Binder mutations against a bacterial uracil-DNA glycosylase-like protein

A phenylalanine on a target helix, with aromatic and aliphatic side chains on one side and lysines on the other, marks this site on a bacterial uracil-DNA glycosylase-like domain-containing protein. The binder was a helical miniprotein of 76 residues. All structures and outcomes here were computed, and none came from an assay.

Target sequence: MREIDPFEIFSPANATILILGSFPATDGAEGITHEWYYSKGKNQFWRILEAIYKLELKNISSQKALFTRLGIAIGDIILSCERINNSSLDAKLINFEYNLDGIGRILHDFPIEKILFTSKFTEKHYKKAFNDLITRFPNIELITLPSPSPRYVLISKEEKLKKYREVFPQL

Starting binder: MPSFEEAFLRLREEVEDIAVETRGIGHDRPPSPEALRASPRARRLYREARAAMEAAGEVDPSRRAMLELVGRALGE

Modelled complex:
């Protein structure tokens, strides 16, 4: 069954940072029902940013307002994929359709200085599938953040906060 | 002999690489014990990190706990 990323790339006019994830997690049998990037239940992404900036980031408007103020664009590298076996745990996702055109447009139209990957998986796939963009934009710094998923337990929540704080800009 | 921090970070990177390779999109979960045991490099890096921890004496408790979990999964 083919699954489609419901989220469009968001880019404020002054974007200098692009955050890239891979593909949204499902909300169970109903698919993707959370309203925006990293808004699934226990995901730590917005909680970490709330701690860094001492803001409440509970809805799309507040999240977009922060990213507009910081000059941060956000998107995913995979537009759609197929799931083999209806299991999220060890399911294979195959036949990735990468957002080459959308991400290429962002890098062309905005003065992006850094790309922040939200996982090592995303970094690996970006370097393989988007190699031409890396060659065209060789001065963009590529930084990998620890996954904000609560299932990513290789790094403590405290260490994730420290790493995000080191990378995210000051207001 | 590497410091505990250096040895631990090498191990953590290897564990994450195994998760990326064996879990695909579910890579936010740690690798299975079977996947860890299938990696001689993971076992070697674990032993190096354990030796460095013992030499250092006092280390960050969360890193000690992760090292213990990896050791248990490896059957060490």
């Amino acid at each position: 069954m083919r699954e489609i990323d419901p989220f469009e790339i968001f880019s404020p006019a002054n974007a200098t940072i692009l955050i890239l994830g891979s593909f949204p997690a499902t909300d169970g049998a109903e698919g993707i029902t959370h309203e925006w990037y990293y808004s699934k239940g226990k995901n730590q992404f917005w909680r970490i940013l709330e701690a860094i900036y001492k803001l409440e980031l509970k809805n799309i408007s507040s999240q977009k307002a922060l990213f507009t103020r910081l000059g941060i664009a956000i998107g995913d590298i995979i537009l759609s994929c197929e799931r083999i076996n209806n299991s999220s745990l060890d399911a294979k996702l195959i036949n990735f359709e990468y957002n080459l055109d959308g991400i290429g447009r962002i890098l062309h139209d905005f003065p992006i200085e850094k790309i922040l990957f939200t996982s090592k998986f995303t970094e690996k796939h970006y370097k393989k599938a988007f190699n031409d963009l890396i060659t065209r934009f060789p001065n963009i710094e590529l930084i990998t953040l620890p996954s904000p998923s609560p299932r990513y337990v290789l790094i403590s929540k405290e260490e994730k906060l420290k790493k995000y704080r080191e990378v995210f800009p000051q207001l | 002999m590497p410091s505990f921090e250096e040895a631990f970070l090498r191990l953590r990177e290897e564990v994450e690489d195994i998760a990326v390779e064996t879990r695909g999109i579910g890579h936010d979960r740690p690798p299975s014990p079977e996947a860890l045991r299938a990696s001689p490099r993971a076992r070697r890096l674990y032993r190096e990190a354990r030796a460095a921890m013992e030499a250092a004496g006092e280390v960050d408790p969360s890193r000690r706990a992760m090292l213990e979990l990896v050791g248990r999964a490896l059957g060490e």

The binder's first helix lay against the target's Lys120, Phe121, Tyr152 and Leu154. The following loop reached the target's Leu93 and Ser149 to Tyr152, while the fourth helix met its Leu154 and Glu159. Each mutant was compared with the parent sequence, the best binder so far.

With Ile25 to Met and His27 to Pro, predicted affinity was lower. Both loop residues had rested on the target's Phe121, and Ile25 also on its Leu93. The mutant had no reliable pose, but proline may have restricted the loop's backbone. The parent sequence stayed.

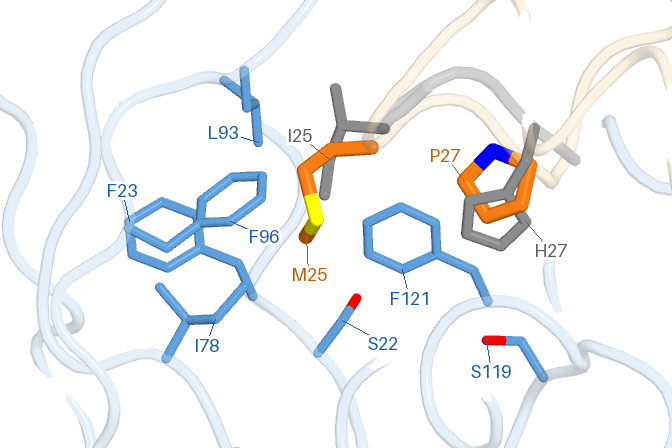
Ile25 to Met and His27 to Pro near the target's Leu93 and Phe121, with old side chains gray, new ones orange and target residues blue. In every panel, a dashed line is a polar contact in that particular model; the description keeps to bonds found in a majority of the models.

Arg12 to Lys with Asp28 to Leu was expected to hurt greatly and was dropped. On the first helix, Arg12 had paired with the target's Glu159 and lain against its Leu154 and Ile155. In the loop, Asp28 had hydrogen-bonded to the target's Ser149 and, backbone to backbone, its Tyr152. Leucine has no polar side chain to offer, a plausible cost, though no dependable pose emerged.

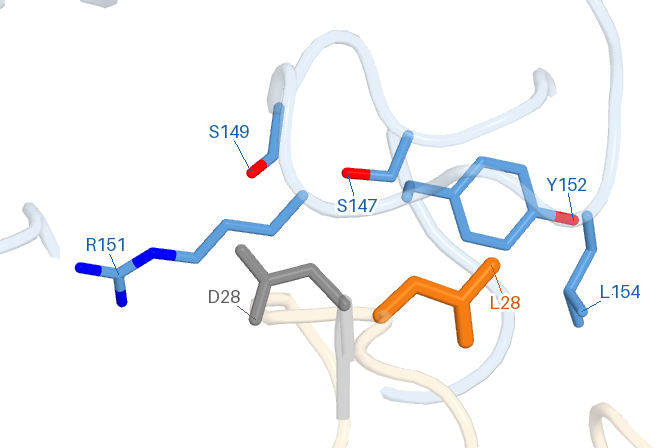
Asp28 to Leu, laid onto the parent's pose, near the target's Ser149, Arg151 and Tyr152.

Ile25 to Met with Gly26 to Arg gave higher predicted affinity and became the parent sequence. Methionine kept the target's Leu93 and Phe121 and added its Phe23, Ile78 and Phe96, suggesting that a longer, flexible chain filled this hydrophobic pocket better. The gain came although Arg26 sat near the target's like-charged Arg83 and the binder's Arg23 lost its salt bridge to the target's Asp90. It also cast suspicion on the earlier Pro27.

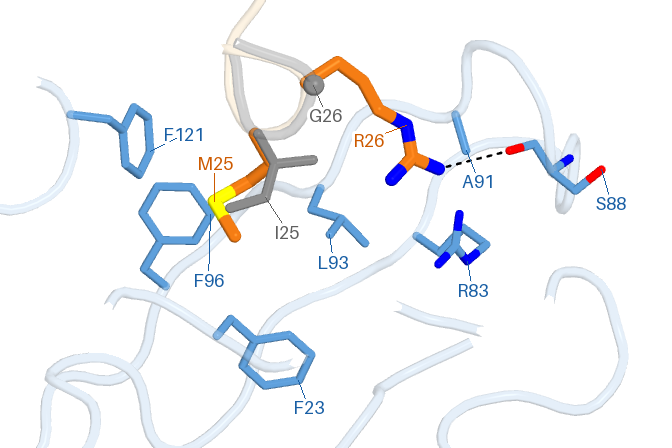
Ile25 to Met and Gly26 to Arg among the target's Phe23, Arg83, Leu93, Phe96 and Phe121.

His27 to Ser and Pro30 to Met were together expected to help, and both were carried forward. Serine gave up most of histidine's contact with the target's Phe121. Further along the loop, proline had only grazed the target's Arg151, whereas methionine lay against its Leu154. That new nonpolar contact may have outweighed the loss.

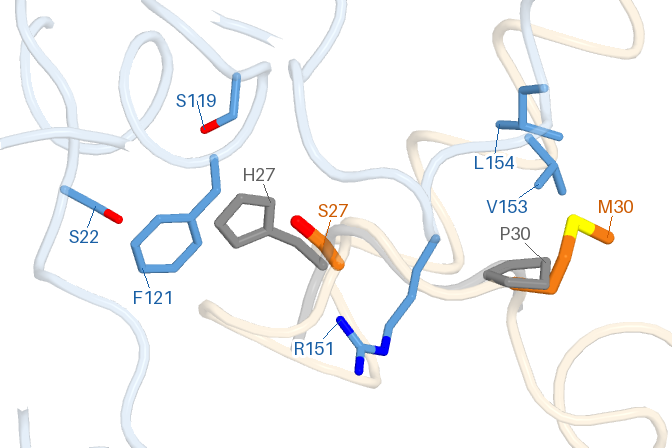
His27 to Ser and Pro30 to Met near the target's Phe121, Arg151 and Leu154.

Combining Val15 to Leu, Glu21 to Trp, Arg26 to Gln and Ser27 to Trp left predicted affinity much lower, so the parent sequence stood. Leu15 still met the target's Leu154, Trp21 rested on its Lys124, Gln26 hydrogen-bonded to its Asp90, and Trp27 covered its Ser119, Phe121 and Ser147. However, the binder's Met25 lost the target's Ser22, Phe23 and Ile78. The bulky Trp27 may have lifted the loop partly out of the pocket.

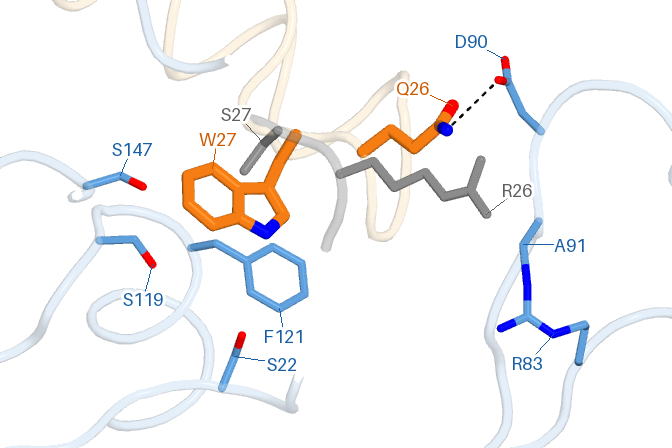
Arg26 to Gln and Ser27 to Trp near the target's Asp90, Ser119, Phe121 and Ser147.

Val15 to Ile, Met25 to Leu, Arg26 to Gln and Arg29 to Gln left predicted affinity about the same and were not adopted. Ile15 kept the target's Leu154, and Leu25 kept all of methionine's pocket partners except Ser22. The glutamines removed positive charges near the target's Arg83 and Arg151 without net benefit. Leucine thus appeared workable in the pocket, although opposing effects could have cancelled.

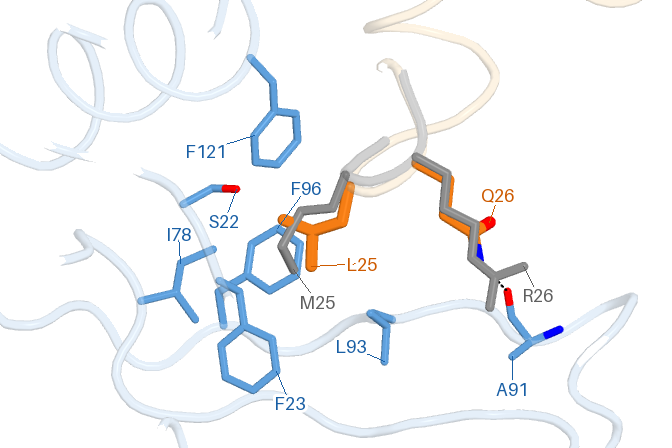
Met25 to Leu and Arg26 to Gln near the target's Phe23, Ala91, Leu93 and Phe121.

For Glu21 to Gln, Met25 to Leu, Arg63 to Gln and Met66 to Ser, predicted affinity was far lower, and the mutant was set aside. Glu21 had hardly engaged the target, and Leu25 sat as it had when tolerated, which pointed toward the fourth helix. There, Gln63 lost the salt bridge to the target's Glu159, while the small, polar Ser66 kept the target's Leu154 but lost its Val153.

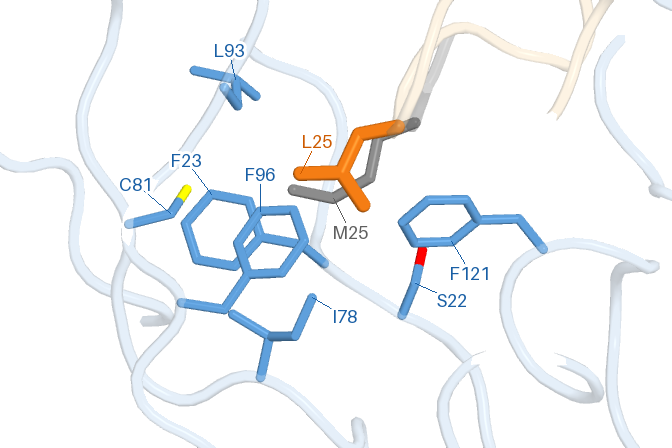
Met25 to Leu among the target's Phe23, Ile78, Leu93, Phe96 and Phe121.

Tyr46 to Phe, Ser62 to Ala and Met66 to Val yielded higher predicted affinity and a new parent sequence. Position 46, on the third helix, had no lasting target contact, and position 62 only brushed the target's Ser156 before and after. Val66 kept the target's Leu154 but, like serine, lost its Val153, so that loss alone was unlikely to explain the previous result. The contacts did not account for this gain.

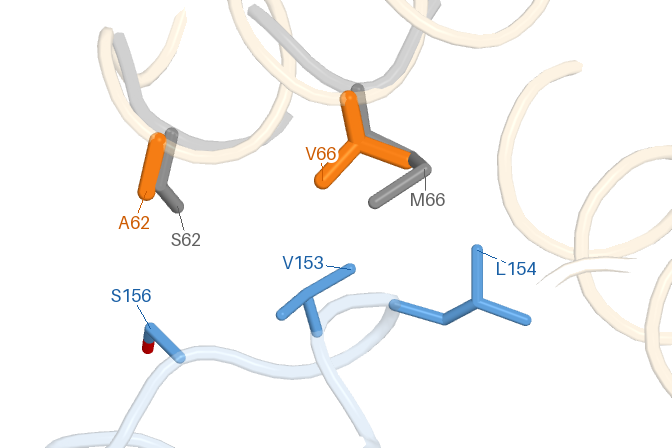
Met66 to Val and Ser62 to Ala beside the target's Val153, Leu154 and Ser156.

Glu16 to Pro, Arg29 to Glu and Met30 to Leu were expected to hurt severely and went no further. No trustworthy pose was found. Glu16 had hydrogen-bonded to the target's Tyr152, and proline would remove that bond and probably distort the first helix. Any attraction between Glu29 and the target's Arg151 did not rescue the mutant, and Leu30's fit against the target's Leu154 was unknown.

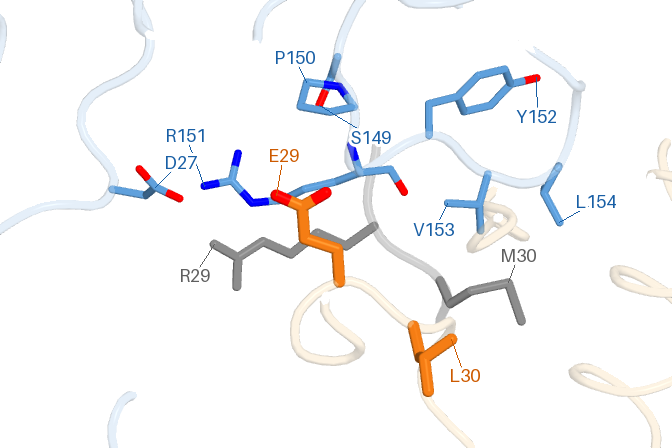
Arg29 to Glu and Met30 to Leu, laid onto the parent's pose, near the target's Arg151 and Leu154.

Glu13 to Ile, Val15 to Ile and Glu16 to Asp also gave much lower predicted affinity and were discarded. Without a reliable pose, the cause was uncertain. Glu13 had only skimmed the target's Lys120, and Ile15 had been tolerated before. Aspartate at 16 kept the charge but, being one carbon shorter, may have fallen short of the target's Tyr152.

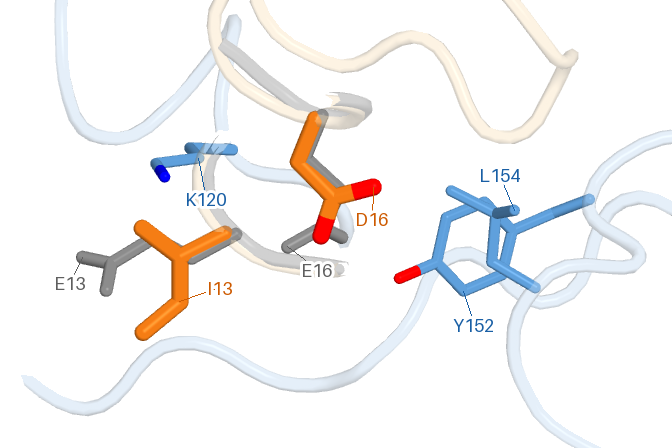
Glu16 to Asp and Glu13 to Ile, laid onto the parent's pose, near the target's Lys120 and Tyr152.

Phe8 to Ile, Ser27 to Arg and Asp28 to Phe were expected to hurt badly, leaving the parent sequence in place. The first two positions had made only marginal contact, but Asp28 had bonded to the target's Ser149 and Tyr152 and, in this parent, paired with its Arg151. As with Leu28, no convincing pose emerged, consistent with a need for aspartate, though crowding by Arg27 was also possible.

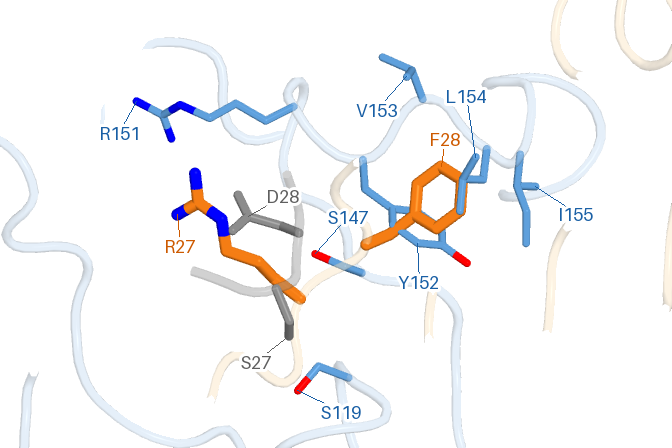
Ser27 to Arg and Asp28 to Phe, laid onto the parent's pose, near the target's Ser119, Arg151 and Tyr152.

With Glu13 to Asp, Asp17 to Glu, Arg23 to Asn and Ala73 to Gly, predicted affinity was higher, and all four entered the parent sequence. Glu17 preserved the first helix's salt bridge to the target's Lys120, while the other three had no persistent contact. Elsewhere, the binder's Glu16, Asp28 and Met30 gained packing against the target's Lys120, Tyr152 and Val153, respectively. The binder may have seated more closely, but no single mutation could be credited.

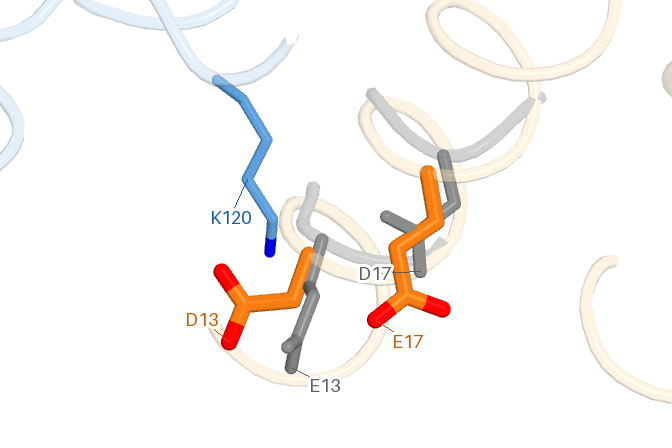
Asp17 to Glu and Glu13 to Asp beside the target's Lys120.

Glu16 to Trp, Met25 to Ile and Met30 to Leu made predicted affinity far lower and were not kept. Tryptophan still lay against the target's Lys120 and Tyr152 but lost the hydrogen bond. Ile25 no longer reached the target's Phe23 and Phe96, and the binder's Val20 slipped off the target's Phe121. Leu30 retained methionine's partners, making positions 16 and 25 the likelier causes.

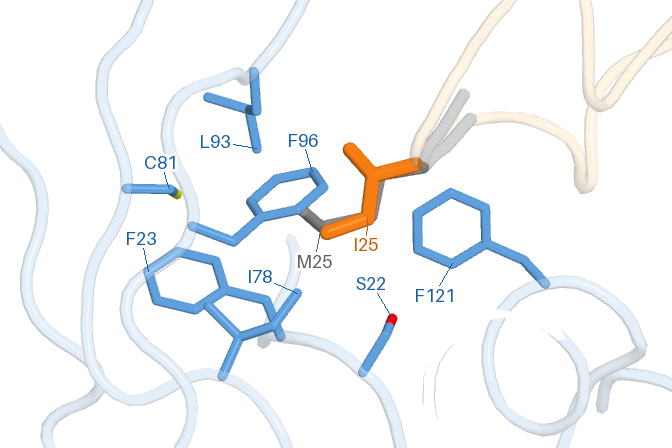
Met25 to Ile among the target's Phe23, Leu93, Phe96 and Phe121.

Val20 to Met with Gly24 to Phe was expected to hurt substantially, and the parent sequence remained. Met20, on the first helix, kept the target's Lys120 but lost its Phe121. In the loop, Phe24 met the target's Lys92, where glycine had grazed its Phe121. The binder's Glu16 took over the Lys120 salt bridge from Glu17, suggesting that the added bulk, or lost glycine flexibility, shifted the helix.

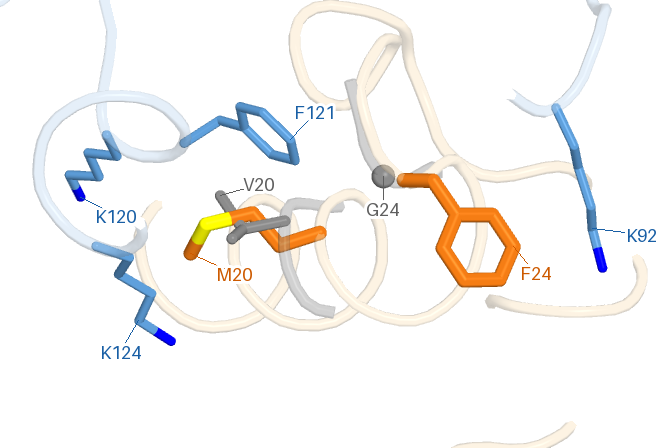
Val20 to Met and Gly24 to Phe near the target's Lys92, Lys120 and Phe121.

Val15 to Thr with Glu17 to Asn left predicted affinity essentially unchanged and was not carried forward. Threonine, similar in shape to valine, still met the target's Leu154. Asn17 traded the salt bridge with the target's Lys120 for a hydrogen bond, and the binder's Asp13 picked up the charge pairing, which may have compensated.

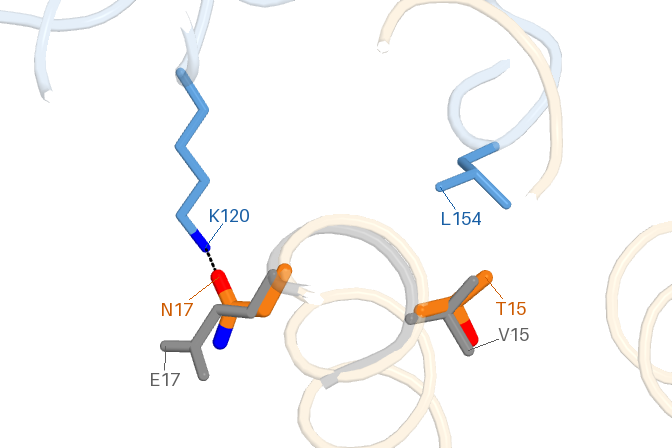
Glu17 to Asn and Val15 to Thr beside the target's Lys120 and Leu154.

The best design was therefore the parent sequence formed when Asp13, Glu17, Asn23 and Gly73 were added. Its modelled interface was confident, and its predicted affinity was much higher than at the start.

Final binder: MPSFEEAFLRLRDEVEEIAVETNGMRSDRMPSPEALRASPRARRLFREARAAMEAAGEVDPARRAVLELVGRGLGE

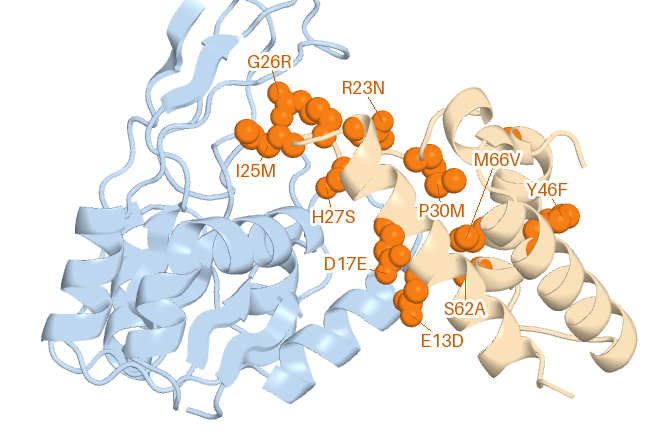
The final complex, with the target pale blue, the binder pale orange and side chains that differ from the start as orange spheres.

The predictions favored methionine, or possibly leucine, at binder position 25, reaching the target's Phe23, Leu93, Phe96 and Phe121, with compact Val20 beside it. They favored covering the target's Leu154 with the binder's Val15, Met30 and Val66. Polar anchoring came from the binder's Glu16 to the target's Tyr152, Asp28 to its Ser149 and Tyr152, Arg12 and Arg63 to its Glu159, and an acid at 17 or 13 to its Lys120.

Because mutations always came in groups, the cautions were inferences. The predictions argued against replacing the binder's Glu16 or Arg63, hydrophobic residues at 28, isoleucine at 25, proline at 27, and added bulk at 20, 24 or 27.